Scientist: What surface does this minibinder cover on its target, the putative bacterial HTH-type transcriptional regulator YybR?

The target sequence is: MTGNNTKKTLSCPVETTLKIIGGRWKVLIVHFLFKGTQRFGELTRELNGVSAKVLSTQLRELEADGIIHREEFDETPPKVEYSLTPLGRSLEQVLSSMDAWGRTVEGRQPNDNPSSSIAPLPNHNGDLDHLS

The 72-residue starting binder is: PSEAEEEVMDAELARSFRAAMRQVVEVGRRVVRRLRAEGDEGALRRLMRFLRIVFDWFELLYLEYRERRRRS

In silico complex, binder last:
């Protein structure tokens, strides 16, 4: 009675799972952008396990939704930076509240060597790279 | 752990998640109210779509944690 047949879970259907995985990357991107303006390579390094194709797609969707701003500077080589819009910044407390819950939950686990980073960083498996 | 112990732990996890979700939703409502007062309907629609994604993901995180704990 884990709820896998009451709510859409990771197991099925595949389309729902892909939407949820994409949402994970979007939340993580916004979370890291609260640190300040970031470049594509910096986001790739912070989001271990995300492919460049997946990251590029997520960034385009966030830009289209007005959550982030993409700025390209006329330099050699060209520099591209990503930052939060005012709309994106308004989400800070929402994401902070979620992070606080994750930290609390990890602190309650038995000492079975859990990750100390509770923000839902990329899975260590890299399986998400298979998604287009 | 026994079935009774799992039920107690599941109830505690569910309570803490519900409290966290209430806080997340309330913060989201404040942002929505601000945008509605500004009259930018496009930004409001985009924000609500993004918040739906965030809430769905947050529920999934809870479910994954619950399943992982049951297996440990």
């Amino acid at each position: 009675m884990t709820g896998n047949n009451t709510k859409k879970t990771l197991s099925c259907p595949v389309e729902t799972t892909l939407k949820i995985i994409g949402g994970r990357w979007k939340v993580l991107i916004v979370h890291f952008l609260f640190k300040g303006t970031q470049r594509f390579g910096e986001l790739t390094r912070e989001l271990n396990g995300v492919s460049a194709k997946v990251l590029s797609t997520q960034l385009r969707e966030l830009e289209a939704d007005g959550i982030i701003h993409r700025e390209e500077f006329d330099e050699t080589p060209p520099k591209v930076e990503y930052s939060l819009t005012p709309l994106g910044r308004s989400l800070e407390q929402v994401l902070s509240s979620m992070d606080a819950w994750g930290r609390t939950v990890e602190g309650r686990q038995p000492n079975d060597n859990p990750s100390s980073s509770i923000a839902p960083l990329p899975n260590h498996n890299g399986d998400l790279d298979h998604l287009s | 752990p026994s079935e009774a112990e799992e039920e107690v732990m599941d109830a505690e996890l569910a309570r803490s998640f519900r409290a966290a979700m209430r806080q997340v939703v309330e913060v989201g409502r404040r942002v929505v109210r601000r945008l509605r007062a500004e009259g930018d309907e496009g930004a409001l629609r985009r924000l609500m779509r993004f918040l739906r994604i965030v809430f769905d993901w947050f529920e999934l995180l809870y479910l994954e944690y619950r399943e992982r704990r049951r297996r440990s």

Colleague: Its two helices lie across a largely helical surface, where leucines, valines, a methionine and a tryptophan sit among polar and charged residues. All structures and outcomes here are computed predictions, not measurements. Each variant changes the binder and is compared with the parent, meaning the best design so far.

Scientist: Is binding impaired by Trp57Arg?

Colleague: Yes, predicted binding is severely impaired. Trp57, on the binder's second helix, rests against target Arg24, Val27 and Met98. The variant has no reliable placement, so I can only infer that losing the ring and bringing a positive charge near Arg24 are costly.

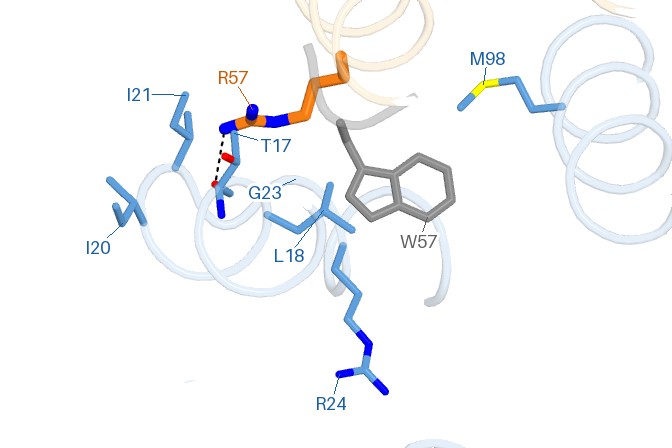
Trp57Arg near target Ile20, Arg24 and Met98, with the old side chain gray, the new one orange and target residues blue. Only one of the repeated predictions is pictured each time, with dashes for its possible hydrogen bonds; the text follows the consensus of the predictions, so the two can differ.

Scientist: I only have budget for variants that improve binding. Does Val31Glu with Arg46Gln, Leu51Phe and Glu67Trp qualify?

Colleague: It doesn't; predicted binding drops sharply. In the parent, Val31 meets target Ser90, Arg46 hydrogen-bonds to the backbone of target Asp65, and Leu51 touches target Leu91 and Val94. Glu67 has no steady partner. With four changes and no dependable pose, I can't assign blame.

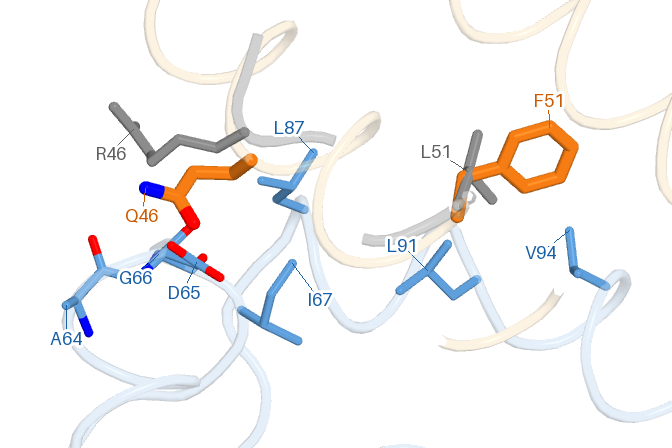
Arg46Gln and Leu51Phe, laid onto the parent's pose, near target Asp65, Leu91 and Val94.

Scientist: Rate Phe58His as positive, negative, or null for affinity.

Colleague: Strongly negative, by the prediction. Phe58, on the second helix, lies against target Met98 and Trp101. The variant cannot be placed confidently, but a smaller, more polar ring probably suits that greasy patch poorly.

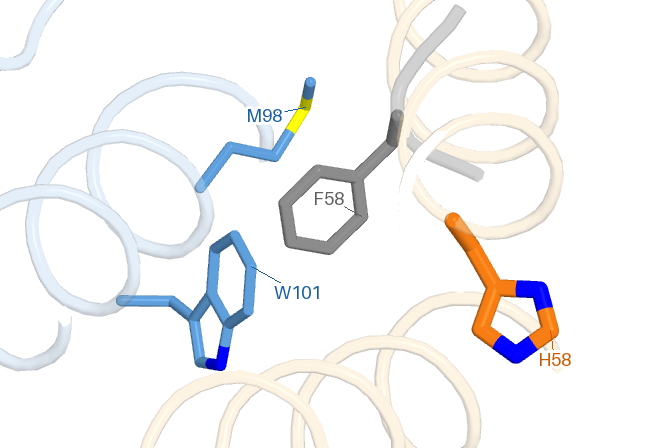
Phe58His, laid onto the parent's pose, beside target Met98 and Trp101.

Scientist: Compare the variant carrying Phe17Met, Val27Trp, Leu51Met and Glu64Phe with the parent: which binds more tightly?

Colleague: The parent, by a wide predicted margin. Its Phe17 touches target Trp101, its Val27 meets target Gln93 and Val94, and its Leu51 meets target Leu91 and Val94, while Glu64 makes no lasting contact. The bulky tryptophan might crowd the interface, but no trustworthy pose emerges and no change is isolated.

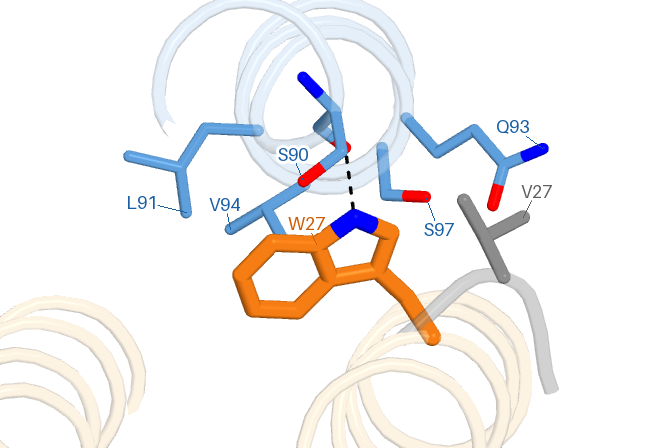
Val27Trp near target Gln93, Val94 and Ser97.

Scientist: Does Val31Tyr do anything to binding at all?

Colleague: Yes, it weakens predicted binding. This first-helix position touches target Ser90 either way, but the binder shifts. Its Val24 trades target Ser97 and Met98 for Val94, and its Leu47 loses target Leu91. Accommodating the larger ring may disturb packing elsewhere.

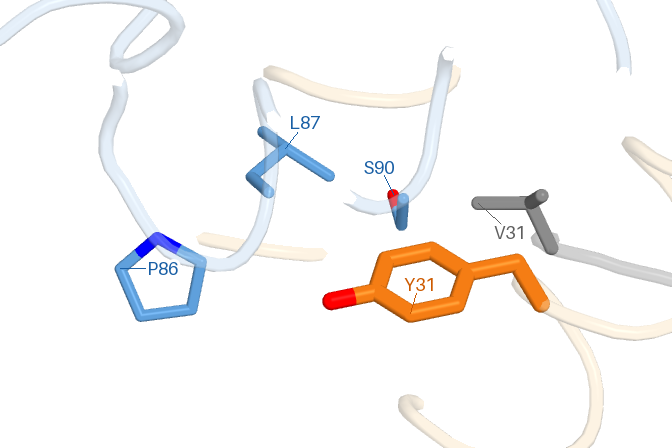
Val31Tyr beside target Pro86, Leu87 and Ser90.

Scientist: Would you expect Val27Asp to loosen the binder's hold?

Colleague: No, the predicted hold tightens greatly, and this becomes the parent. On the first helix, aspartate keeps valine's contacts with target Gln93 and Val94 and adds a hydrogen bond to target Ser97. That polar edge seems to reward an acceptor. The pose also shifts, which may contribute: binder Val31, Phe55 and Trp57 gain target Leu91, Met98 and Ile20, respectively, while binder Leu47 and Leu51 lose Leu91.

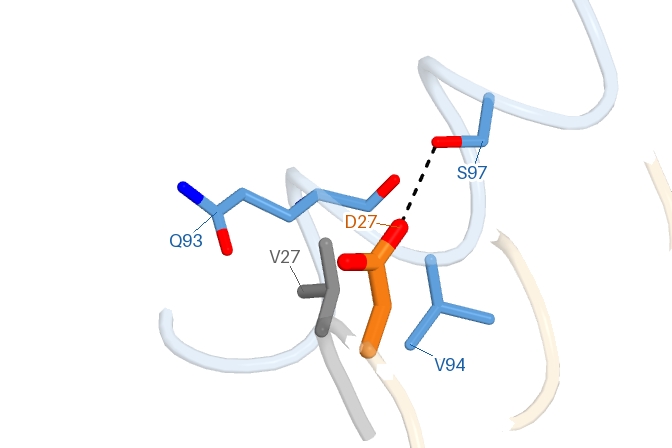
Val27Asp beside target Gln93, Val94 and Ser97.

Scientist: Is binding impaired by Trp57Tyr?

Colleague: Not at all; predicted binding is enhanced, so Tyr57 is kept. In the parent, tryptophan touches target Ile20, Gly23, Arg24, Val27 and the Ile118 to Pro120 loop, with a backbone hydrogen bond to Leu121. Tyrosine touches target Arg24, Val27, Met98 and Ile118, and hydrogen-bonds to Ile118's backbone. A smaller ring with a polar tip may fit better. The binder also resettles, its Arg46 bonding to target Asp65's backbone and its Leu47 regaining target Leu91, though some other packing is lost.

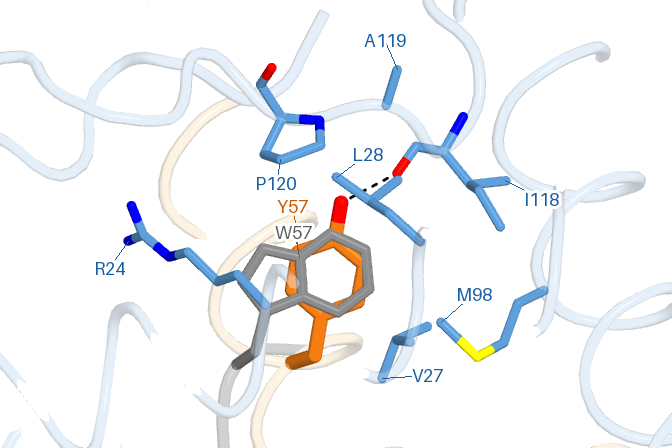
Trp57Tyr among target Arg24, Val27, Met98 and Ile118.

Scientist: Does Glu59Val earn a place in my budget?

Colleague: It doesn't; predicted binding is flat, and the parent stays. Neither side chain at this second-helix position steadily contacts the target, so the added hydrophobic surface presumably has nothing to cover.

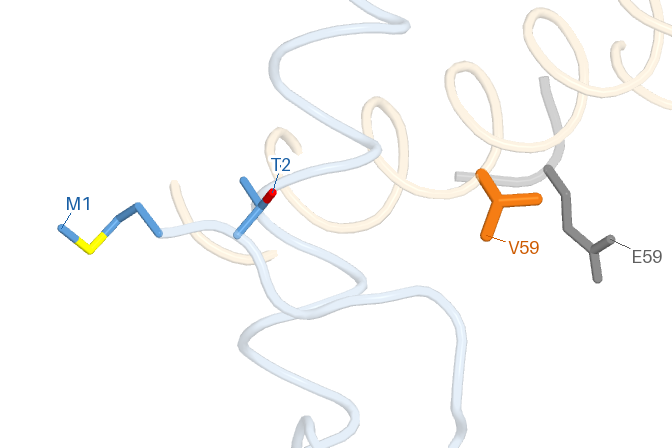
Glu59Val with target Met1 and Thr2.

Scientist: How would you rate Ala20Gly, Tyr57Arg, Leu60Phe and Glu64Asn together: positive, negative, or null?

Colleague: Negative for predicted affinity. Gly20 only grazes target Trp101, where alanine packs. Arg57 exchanges tyrosine's bond to target Ile118 for bonds to the backbones of Ile20 and Pro120, but sits near the positive target Arg24. Phe60 engages target Ile20 and Pro122, where leucine makes little contact, and Asn64 just brushes target Pro120. Charge repulsion and lost packing could outweigh the additions, though their shares are unknown.

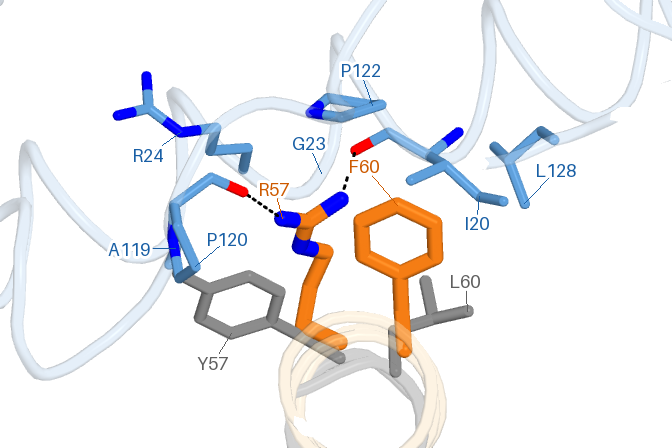
Tyr57Arg and Leu60Phe near target Ile20, Arg24, Pro120 and Pro122.

Scientist: Which binds more tightly, the Ser16Ala variant or the parent?

Colleague: The parent is predicted to. Its Ser16, on the first helix, hydrogen-bonds to target Trp101. Alanine has no hydroxyl and hardly reaches that residue, so the missing bond is the likely cost.

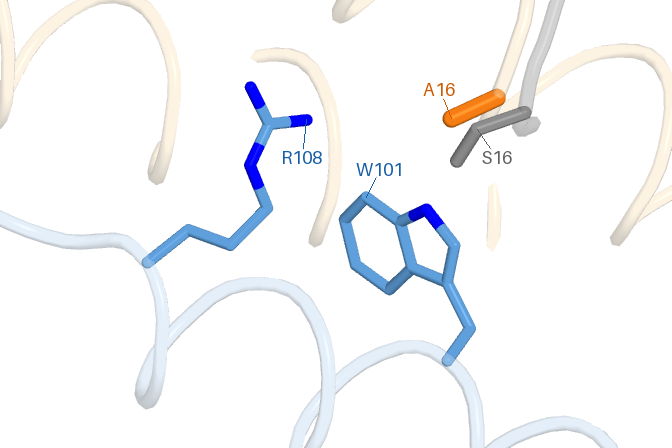
Ser16Ala near target Trp101 and Arg108.

Scientist: Does combining Gln23Thr, Gly28Met, Tyr57Leu and Glu64Phe do anything to binding?

Colleague: Yes, it greatly weakens modelled binding. Binder position 23 still skims target Ser97, Met28 packs against target Val94, and position 64 still lacks a partner. Leu57 touches target Ile20, Arg24, Val27 and Met98 but loses the bond to Ile118. The pose shifts, binder Leu51 leaves target Val94, and binder Tyr65 switches its hydrogen bond from target Val105 to Glu106. Losing Tyr57 may matter, but it isn't tested alone.

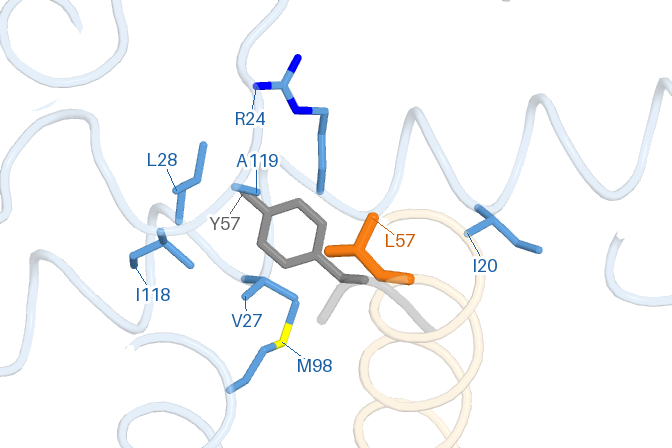
Tyr57Leu among target Ile20, Arg24, Val27, Met98 and Ile118.

Scientist: Would you expect Ile53Phe, Leu61Phe, Tyr62His and Glu64Arg to loosen the hold?

Colleague: Yes, the predicted hold loosens a great deal. Phe53 adds target Lys26 to its Gly23 contact, Phe61 trades target Ile118 for Trp101, Gly102, Leu121 and Leu128, His62 stays on target Trp101, and Arg64 reaches target Leu128. However, the binder moves, and its Leu35 and Leu51 lose target Leu87 and Leu91, respectively. The new contacts may come at the expense of better ones.

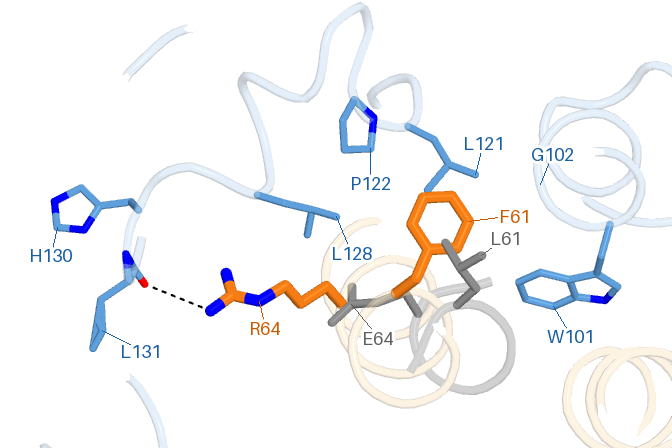
Glu64Arg and Leu61Phe near target Trp101, Gly102, Leu121 and Leu128.

Scientist: Is binding impaired by Leu47Met, Phe50Met, Asp56Glu and Tyr65Glu together?

Colleague: No, predicted binding is enhanced, and all four second-helix changes carry forward. Met47 keeps target Leu87 and Leu91. Met50 keeps target Lys26, Leu62 and Leu91 while exchanging Val30 for Val27 and Ile67. Position 56 stays out of steady contact, and Glu65 still touches target Val105 but loses the bond to its backbone. Binder Ala43 also gains target Leu87. Flexible methionines may follow this hydrophobic surface better, though the credit belongs to the set.

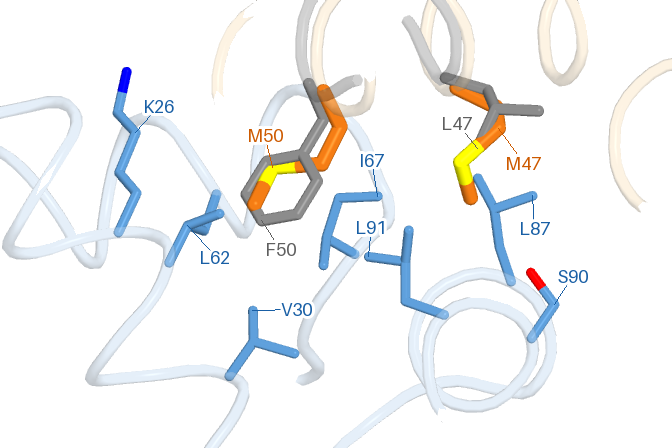
Phe50Met and Leu47Met among target Lys26, Leu62, Ile67, Leu87 and Leu91.

Scientist: I'm still paying only for improvements. Does Ala43Ile qualify?

Colleague: No, computed binding is about level, so alanine stays. Both side chains touch target Leu87 from the second helix. Binder Leu13 picks up target Trp101, but neither that nor the extra bulk brings a clear benefit.

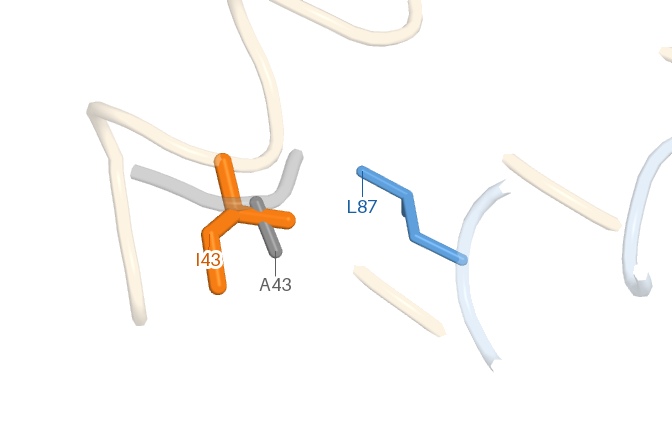
Ala43Ile beside target Leu87.

Scientist: Rate Arg69Met as positive, negative, or null for affinity.

Colleague: Null, by the prediction, so it isn't kept. Near the second helix's end, arginine only brushes target Val105 and Arg108, and methionine finds no steady partner, so there seems little to lose. Elsewhere, binder Leu13 gains target Trp101 and binder Ala43 loses target Leu87.

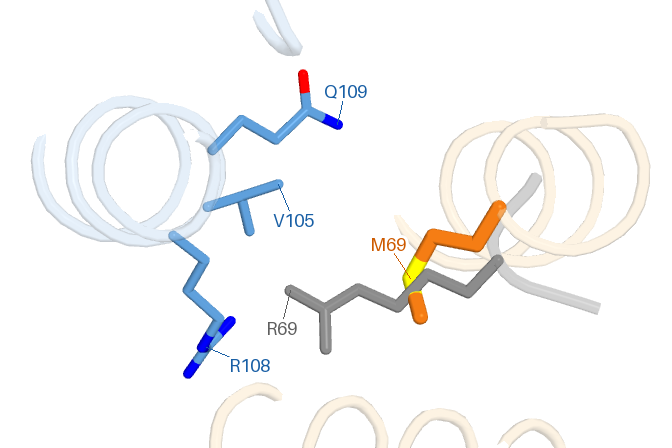
Arg69Met near target Val105, Arg108 and Gln109.

Scientist: Compare Arg49Lys, Met50Phe, Tyr57Ala and Phe58Gln, as one variant, with the parent: which binds more tightly?

Colleague: The parent is predicted to bind far more tightly. Its Arg49 forms a salt bridge with target Asp65, its Met50 sits among target Leu62, Ile67 and Leu91, and its Tyr57 and Phe58 both cover target Met98. The variant yields no credible pose. Removing both neighboring rings is a plausible cause, especially given Phe58His, but the changes aren't separated.

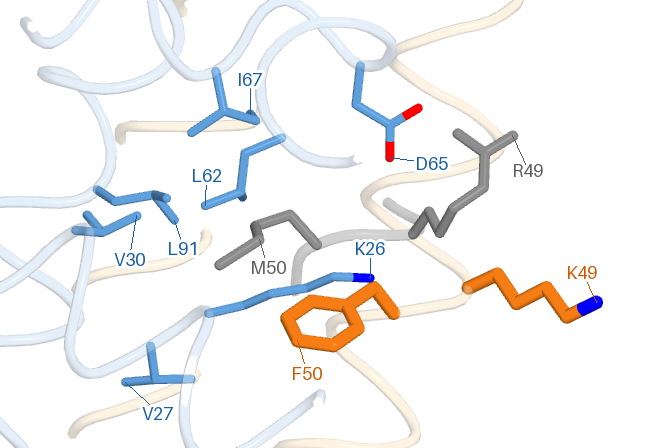
Met50Phe and Arg49Lys, laid onto the parent's pose, near target Leu62, Asp65, Ile67 and Leu91.

Scientist: Does Arg34His do anything to binding at all?

Colleague: Not really; it's predicted to be neutral, and the parent stays. This first-helix arginine scarcely reaches target Ser90, and histidine has no lasting contact, suggesting a peripheral position. Binder Leu60 gains target Ile20 while binder Ala43 loses target Leu87.

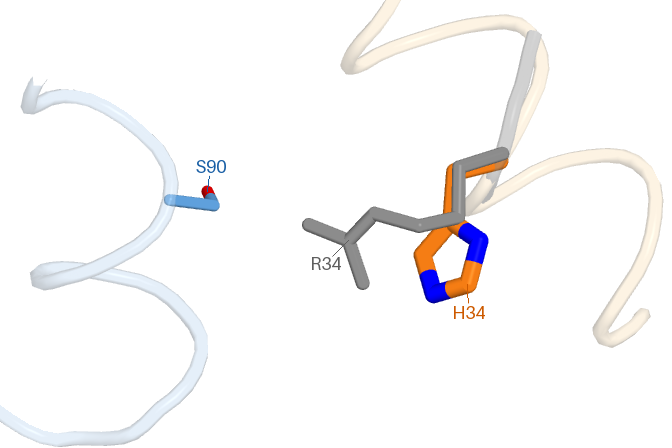
Arg34His near target Ser90.

Scientist: Which design is best overall?

Colleague: The one carrying Val27Asp, Leu47Met, Phe50Met, Asp56Glu, Trp57Tyr and Tyr65Glu. Its interface is confidently modelled, and its predicted binding is far better than the starting binder's.

Its sequence is: PSEAEEEVMDAELARSFRAAMRQVVEDGRRVVRRLRAEGDEGALRRMMRMLRIVFEYFELLYLEERERRRRS

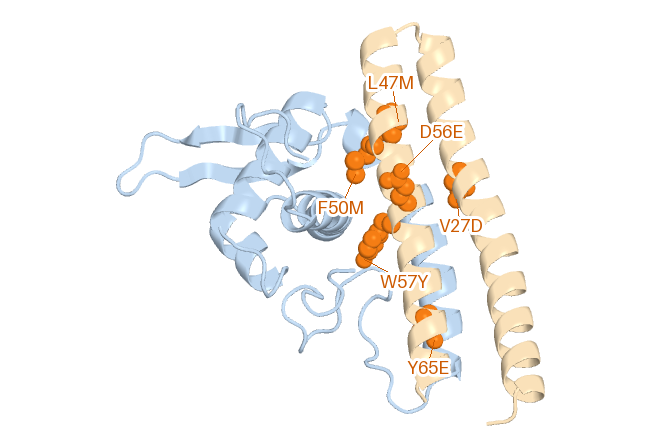
The final complex, with the target pale blue, the binder pale orange and side chains that differ from the start as orange spheres.

Scientist: So what does this target want from a binder?

Colleague: The predictions favor a hydrophobic center edged with hydrogen bonds. In the center, they prefer binder Phe58 against target Met98 and Trp101, and a tyrosine at binder position 57 that both packs and bonds to target Ile118's backbone. On the first helix, they favor small polar side chains: Asp27 for target Ser97 and Ser16 for target Trp101.

The best design also puts Met47 and Met50 on the patch around target Leu91, though they are supported only as part of a set. Its Arg49 and Glu64 form salt bridges with target Asp65 and Arg24, respectively, neither tested alone.

The predictions disfavor arginine at binder position 57 near target Arg24, histidine at 58, a bulky tyrosine at 31, and removing the hydroxyl at 16. The changes at binder positions 34, 43, 59 and 69 make little difference, and larger side chains that add contacts do not reliably improve predicted binding.